Binder mutations at the interface with a bacterial S4 domain protein

Target, a bacterial RNA-binding S4 domain-containing protein: MTSHLFTLTNNNEFITLDTLLKLMRLVGSGGEAHAAIQEGIVLVNGAVELQKRKKVRAGDKVEFNGQHLIEVKA

Starting design, a 93-residue minibinder: PSEEEILKAVLQPIMILQRIVFDLMERASLEAARIIFRLVVRLRRRIVREIRRELRRMGLSPEQVRRIIRTVKRQYRTQRRVLREIIRRKARQ

Predicted complex (target, then binder):
């Protein structure tokens, strides 16, 4: 599994899950992000997340398709 | 429990198992990975049947059962593509 680091920018408290997947280039579009989330292949802190716009904050870990782990930092 | 809560409960162990299968196939020889892949495909068909049966036993409507099963099948298609890529990678080495 490949590990990635995402640092929240501009003093933002969170990033939405769909935006995070797109920015990390794990999906090619917002539509692909939504499909992946609704399909249940995205985990937030070890649990399946189905909310497309789930707020992801510093300290959260996002797993995509069993292949990528994203650690979110401030 | 809501339909979404039931769906999460169904999908959670499926995703945990995928991670285990992925790691096992990555560590396996090419031939062992091919065997694991075939067994997983057969096992998943049985799992879908058991999930459908259990959802009916819980009293979900036919429409709710169809929606949940459709999502499970979509996830399995995605998972299968991921696992097949492991085999393709090993075959190129």
């Amino acid at each position: 599994m490949t590990s990635h680091l995402f640092t929240l920018t501009n003093n933002n408290e969170f990033i939405t899950l769909d935006t995070l997947l797109k920015l990390m280039r794990l999906v090619g579009s917002g539509g692909e992000a939504h499909a992946a989330i609704q399909e249940g292949i995205v985990l937030v802190n070890g649990a399946v997340e189905l909310q497309k716009r789930k707020k992801v904050r510093a300290g959260d870990k996002v797993e995509f398709n069993g292949q990528h782990l994203i650690e979110v930092k401030a | 429990p809501s339909e979404e809560e039931i769906l999460k409960a169904v999908l959670q162990p499926i995703m945990i198992l995928q991670r285990i299968v992925f790691d096992l196939m990555e560590r396996a020889s090419l031939e062992a990975a091919r065997i694991i892949f075939r067994l997983v495909v057969r096992l998943r068909r049985r799992i879908v049947r058991e999930i459908r049966r259990e959802l009916r036993r819980m009293g979900l409507s036919p429409e709710q059962v169809r929606r949940i099963i459709r999502t499970v099948k979509r996830q399995y298609r995605t998972q299968r593509r991921v696992l097949r890529e492991i085999i393709r990678r090993k075959a190129r080495q």

The site combines the target's nonpolar Ile41, Leu43, Val48 and Leu50 with accessible loop backbone and the acidic Glu39 and Glu63. The binder meets it with helices 1 and 3. All structures and outcomes are computed, not measured, with each effect drawn from a comparison of predicted interfaces. Each round mutates the incumbent, the best binder so far, and mutations carry forward only when a variant replaces it.

Round 1 tests L7Y+R19L+F22T+V82Y. Binder Leu7 rests on target Leu50 and Arg19 pairs with target Glu63, while binder Phe22 and Val82 make little contact. Calculations indicate that the set disfavors complex formation. No reliable pose emerges; losing the salt bridge may contribute, but no mutation is isolated.

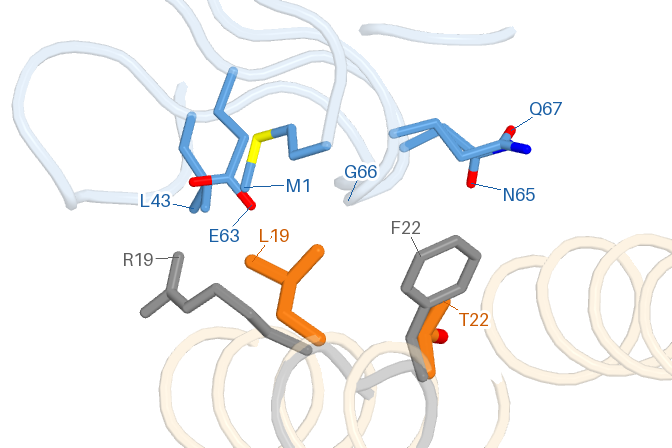
R19L and F22T overlaid on the earlier pose, with old side chains gray, new ones orange, and target residues, including Glu63 and Gly66, blue. Each close-up shows one of several predicted models, with close polar atoms joined by dashes; the text goes by what most predictions agree on, which may be fewer bonds.

Round 2 makes F22D alone, replacing a ring with no steady target partner. The binder is predicted to grip more loosely than the incumbent. Its placement is uncertain, though a carboxylate may be poorly suited to the nearby target loop.

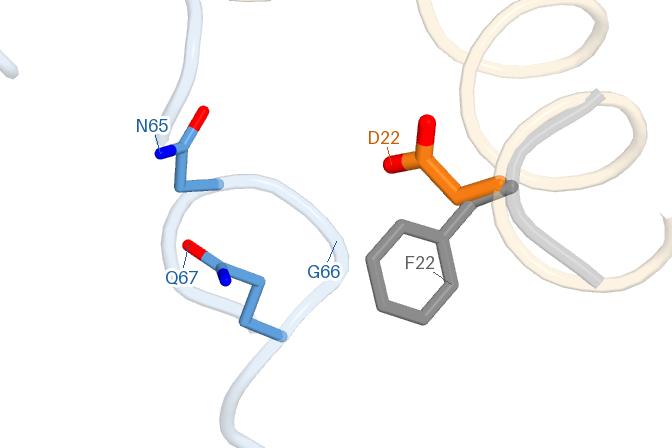
F22D overlaid on the earlier pose, near target Asn65, Gly66 and Gln67.

Round 3 introduces Q75S. Binder Gln75 hydrogen-bonds to the backbone of target Glu39 and Gly40 and leans on Ile41. The modelled hold is far stronger, and the variant becomes the incumbent. Serine keeps only the Glu39 backbone bond, so added contacts do not explain the gain; a shorter side chain may let helix 3 seat more comfortably.

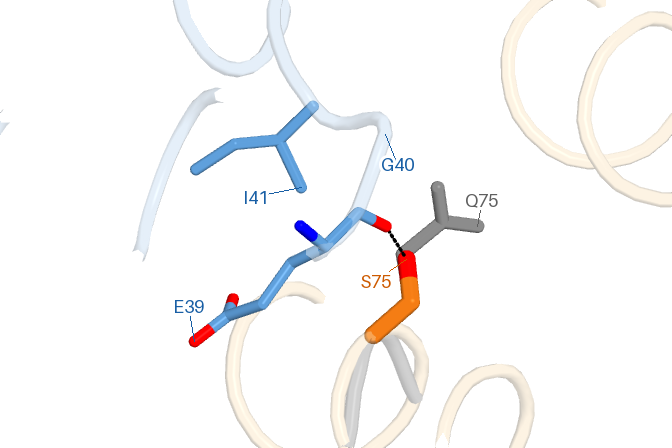
Q75S beside target Glu39, Gly40 and Ile41.

Round 4 modifies the binder through F22Y, where the phenylalanine now grazes target Gly66 and Gln67. Predicted affinity holds about steady, and the incumbent stays. Tyrosine settles against Gly66, but binder Ser75 loses its bond to the target backbone, perhaps offsetting the benefit.

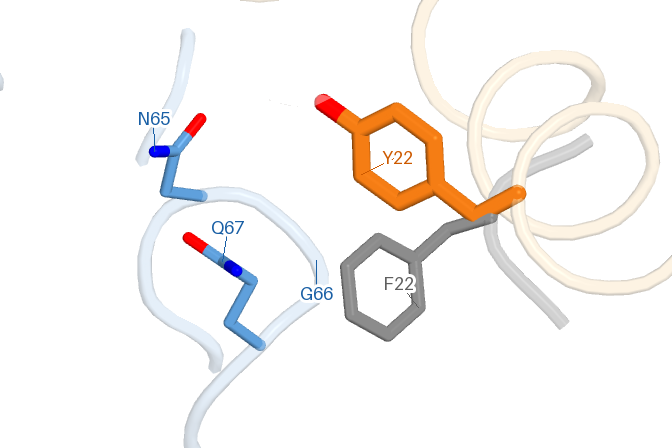
F22Y beside target Asn65, Gly66 and Gln67.

Round 5 tries T71S, removing a methyl group from a threonine lying against target Glu39. The computed call is far worse. The variant cannot be placed reliably, suggesting that the methyl helps seat helix 3 against the glutamate's side chain.

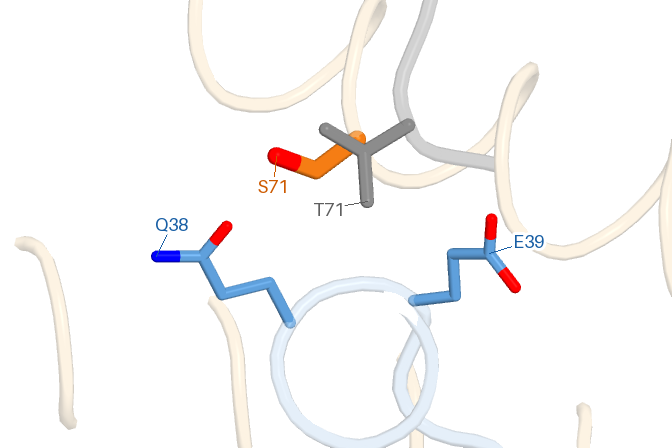
T71S near target Gln38 and Glu39.

Round 6 makes E4F. Binder Glu4 touches target Leu50 and hydrogen-bonds to target Gln51. Compared with the incumbent, the mutation produces looser predicted binding. Phenylalanine retains the Leu50 contact, while binder Lys8 shifts from target Leu50 to Val48. The ring apparently fails to compensate for the missing hydrogen bond.

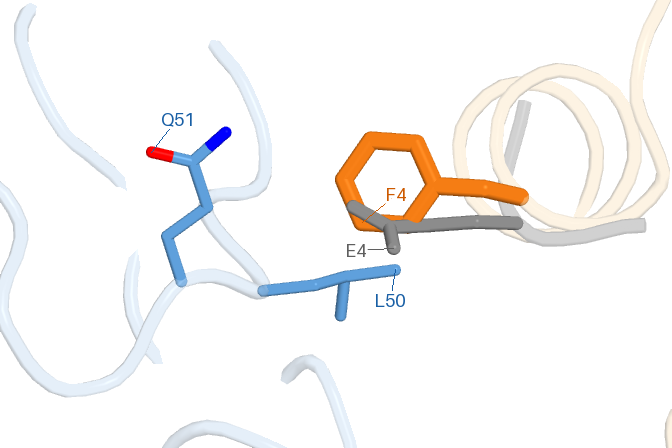
E4F beside target Leu50 and Gln51.

Round 7 tests Q12V. Binder Gln12 hydrogen-bonds to the backbone of target Gly46 and Val48 and lies against Ala47 and Val48. Calculations indicate that the mutation strongly disfavors complex formation. No dependable pose results, probably because valine has no side-chain amide to engage that loop.

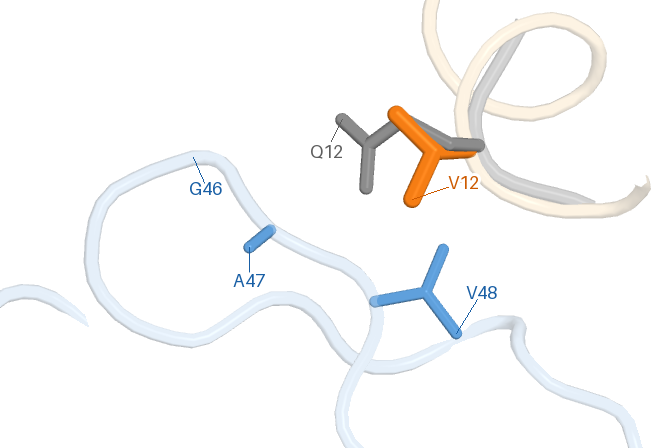
Q12V overlaid on the earlier pose, near target Gly46, Ala47 and Val48.

Round 8 combines L7W+K8I+M15F+T71N. Binder Leu7 and Lys8 contact target Leu50, binder Met15 covers target Gly40, Ile41, Leu43 and Val48, and binder Thr71 meets target Glu39. The variant is expected to grip far more loosely. Its position is unresolved; the larger rings may crowd the interface, although replacing Thr71 could suffice.

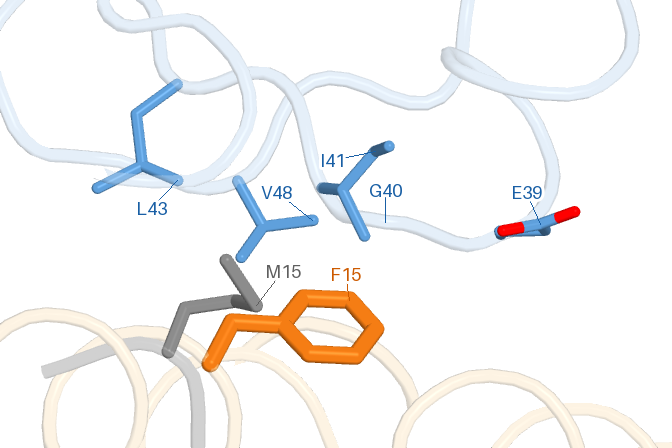
M15F overlaid on the earlier pose, near target Gly40, Ile41, Leu43 and Val48.

Round 9 applies E4H+Q12M+R74E+V82E. On the target, the original residues respectively contact Leu50 and Gln51, the Gly46–Val48 loop, Glu39, and Gln67. The predicted hold is far weaker, with no trustworthy pose. Losing the binder's Gln12 amide and placing an acid beside target Glu39 are both plausible causes.

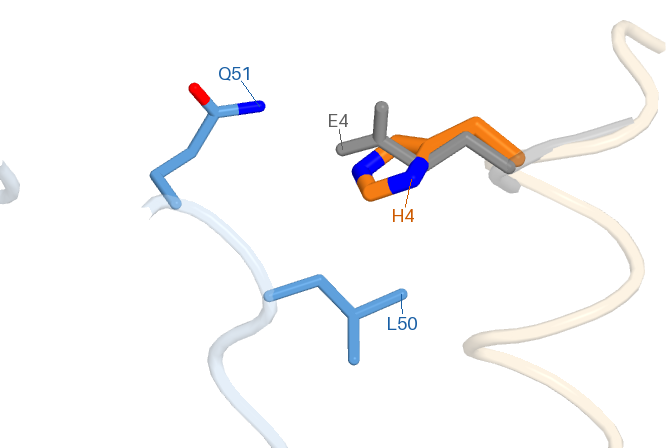
E4H overlaid on the earlier pose, near target Leu50 and Gln51.

Round 10 modifies helix 3 through Y76M+V82T. Binder Tyr76 has no persistent target contact, and Val82 rests on target Gln67. Predicted affinity rises, and both mutations carry forward. Binder Thr82 keeps that contact and adds a hydrogen bond to target Asn65, while binder Met15 trades target Val48 for Asn65. The new hydroxyl is the likelier contributor, since binder Met76 makes no steady target contact, but the two are not tested separately.

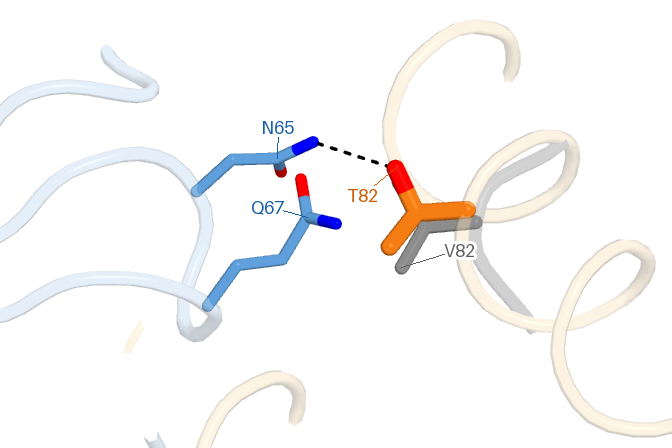
V82T beside target Asn65 and Gln67.

Round 11 tests R74S+T78M. Binder Arg74 lies against target Glu39, to which binder Thr78 hydrogen-bonds. The computed call is worse. The serine still touches Glu39, and the methionine spreads over target Ala35, Ala36, Glu39 and Ile41, while binder Glu4 leaves target Leu50. Broader packing seems a poor exchange for a hydrogen bond and a positive charge beside the acid.

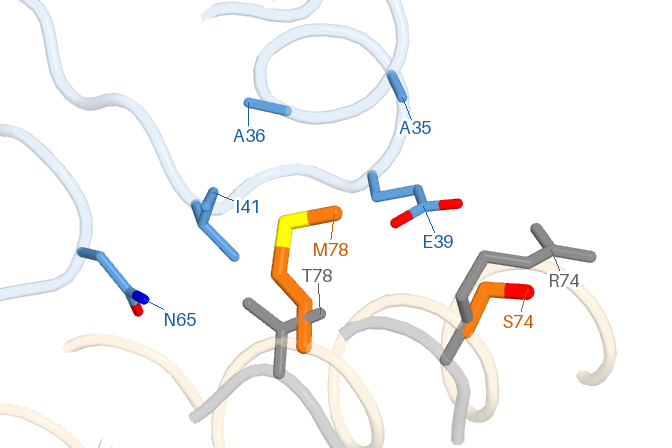
R74S and T78M near target Ala35, Ala36, Glu39 and Ile41.

Round 12 makes E4Q+Q12I. Binder Glu4 contacts target Leu50 and Gln51, and binder Gln12 bonds to the target backbone at Gly46 and Val48. The pair produces far looser predicted binding. No reliable arrangement is found, which, as with Q12V, is consistent with a need for the amide at position 12.

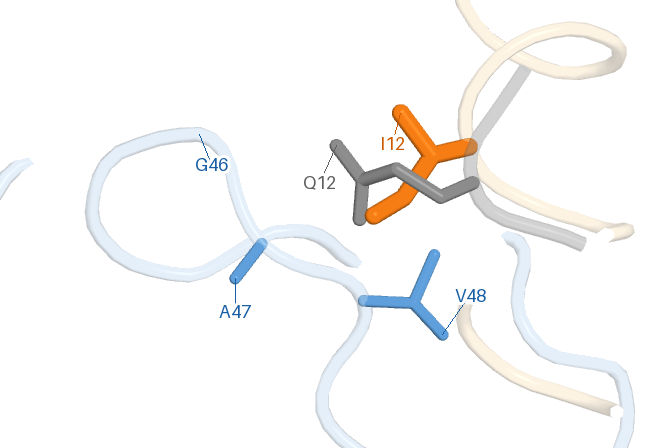
Q12I near target Gly46, Ala47 and Val48.

Round 13 introduces K8N+F22E. Binder Lys8 leans on target Leu50, and binder Phe22 on target Gly66 and Gln67. Calculations indicate that the pair strongly disfavors complex formation. The pose is uncertain; the result echoes the acidic F22D, though shortening the lysine may also cost packing.

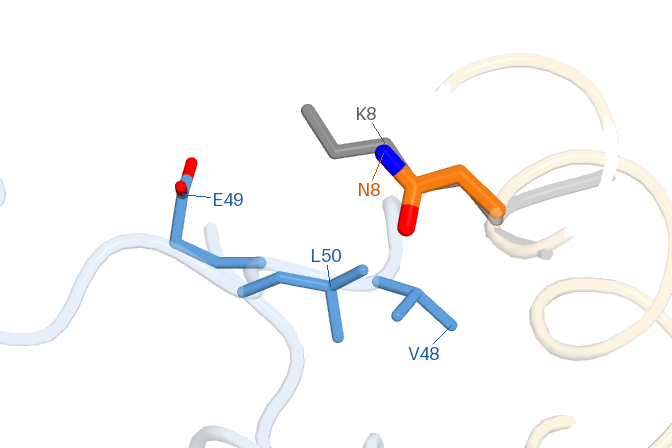
K8N overlaid on the earlier pose, near target Val48, Glu49 and Leu50.

Round 14 returns to F22Y, with the phenylalanine now resting against target Gly66 and Gln67. The binder is predicted to grip more tightly and becomes the incumbent. Tyrosine contacts Gly66, and binder Thr71 and Thr78 gain packing against target Glu39 and Ile41, respectively. Binder Glu4, Met15 and Ser75 lose packing against target Leu50, Asn65 and Glu39, in that order. The contrast with round 4 suggests that the benefit depends on Y76M+V82T.

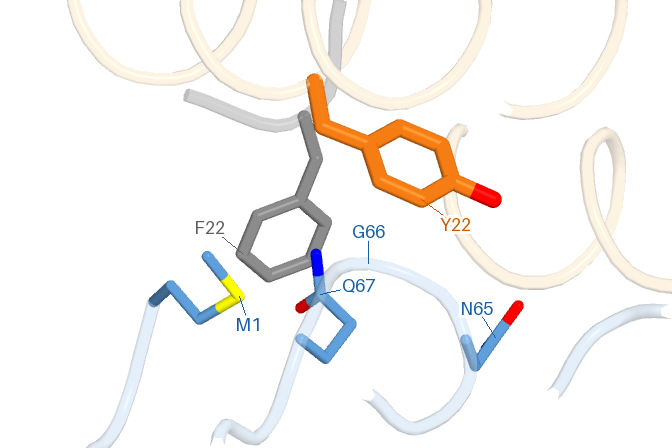
F22Y near target Met1, Asn65, Gly66 and Gln67.

Round 15 tries E4N, where the glutamate now only brushes target Leu50 and Gln51. The modelled hold is essentially unchanged, and the incumbent stays. Asparagine lies against Leu50, suggesting that this peripheral position tolerates a smaller polar residue.

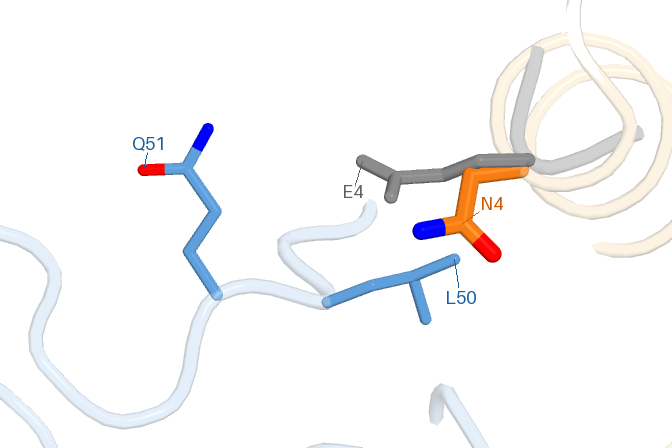
E4N beside target Leu50 and Gln51.

Round 16 modifies helix 1 through L11Y+M15I. Binder Leu11 touches target Val48, and binder Met15 spans target Gly40, Ile41, Leu43 and Val48. Predicted affinity falls sharply. On the target, the tyrosine bonds to the Gln38 backbone and contacts Glu39, Gly40, Val48 and Leu50, while the isoleucine meets Ile41, Leu43 and Asn65. Binder Ser75 and Gln79 gain contacts, but binder Leu7, Tyr22 and Thr71 lose theirs, so the added bulk may displace the helices.

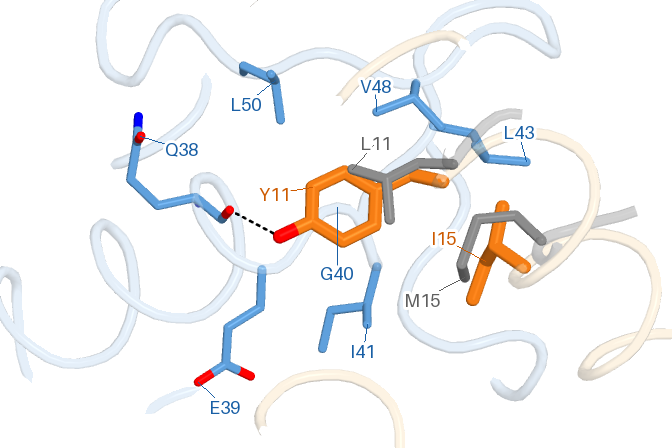
L11Y and M15I near target Gln38, Ile41, Leu43 and Val48.

Round 17 combines M15T+R19K+E26T+R89L. Binder Met15 covers the same patch, Arg19 pairs with target Glu63, and binder Glu26 and Arg89 lack steady target contacts. The computed call is better, and all four carry forward. Binder Thr15 hydrogen-bonds to the backbone of target Gly40 and touches Leu43, while binder Lys19 keeps the salt bridge and reaches target Met1 and Gly66. These contacts may explain the gain, but no single mutation can be credited.

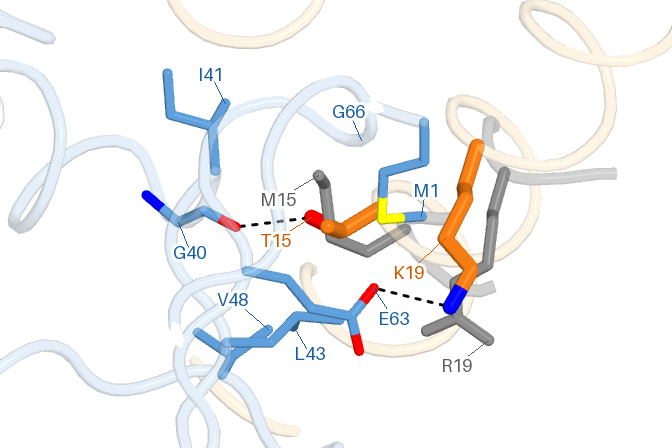
M15T and R19K near target Met1, Gly40, Leu43, Glu63 and Gly66.

The best design overall carries M15T+R19K+F22Y+E26T+Q75S+Y76M+V82T+R89L. Its interface is confidently modelled, and it is predicted to bind far better than the starting design.

Final sequence: PSEEEILKAVLQPITILQKIVYDLMTRASLEAARIIFRLVVRLRRRIVREIRRELRRMGLSPEQVRRIIRTVKRSMRTQRRTLREIIRLKARQ

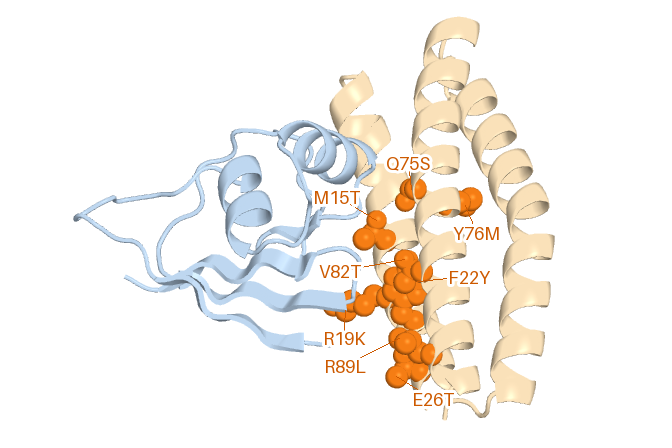
The final complex, with the target pale blue, the binder pale orange, and side chains that differ from the start as orange spheres.

On binder helix 1, the predictions favor glutamine at 12 to bond with the backbone of target Gly46 and Val48, supported by the aliphatic surfaces of binder Leu7, Lys8 and Leu11 over target Val48 and Leu50. The preferred design also has a polar residue at 4 near target Gln51, threonine at 15 for the target's Gly40 backbone, a positive charge at 19 for target Glu63, and tyrosine at 22, which in the final model bonds to target Asn65 and rests on Gly66.

On helix 3, they favor compact hydroxyl-bearing residues: threonine at 71 and 78 and serine at 75, together with arginine at 74, around target Glu39, and threonine at 82 for target Asn65 and Gln67. They disfavor nonpolar residues at 12, acids at 22, serine at 71, glutamine at 75 and phenylalanine at 4. Aromatic rings at 7, 11 and 15 and methionine at 78 also appear best avoided, although that evidence comes only from combined mutations.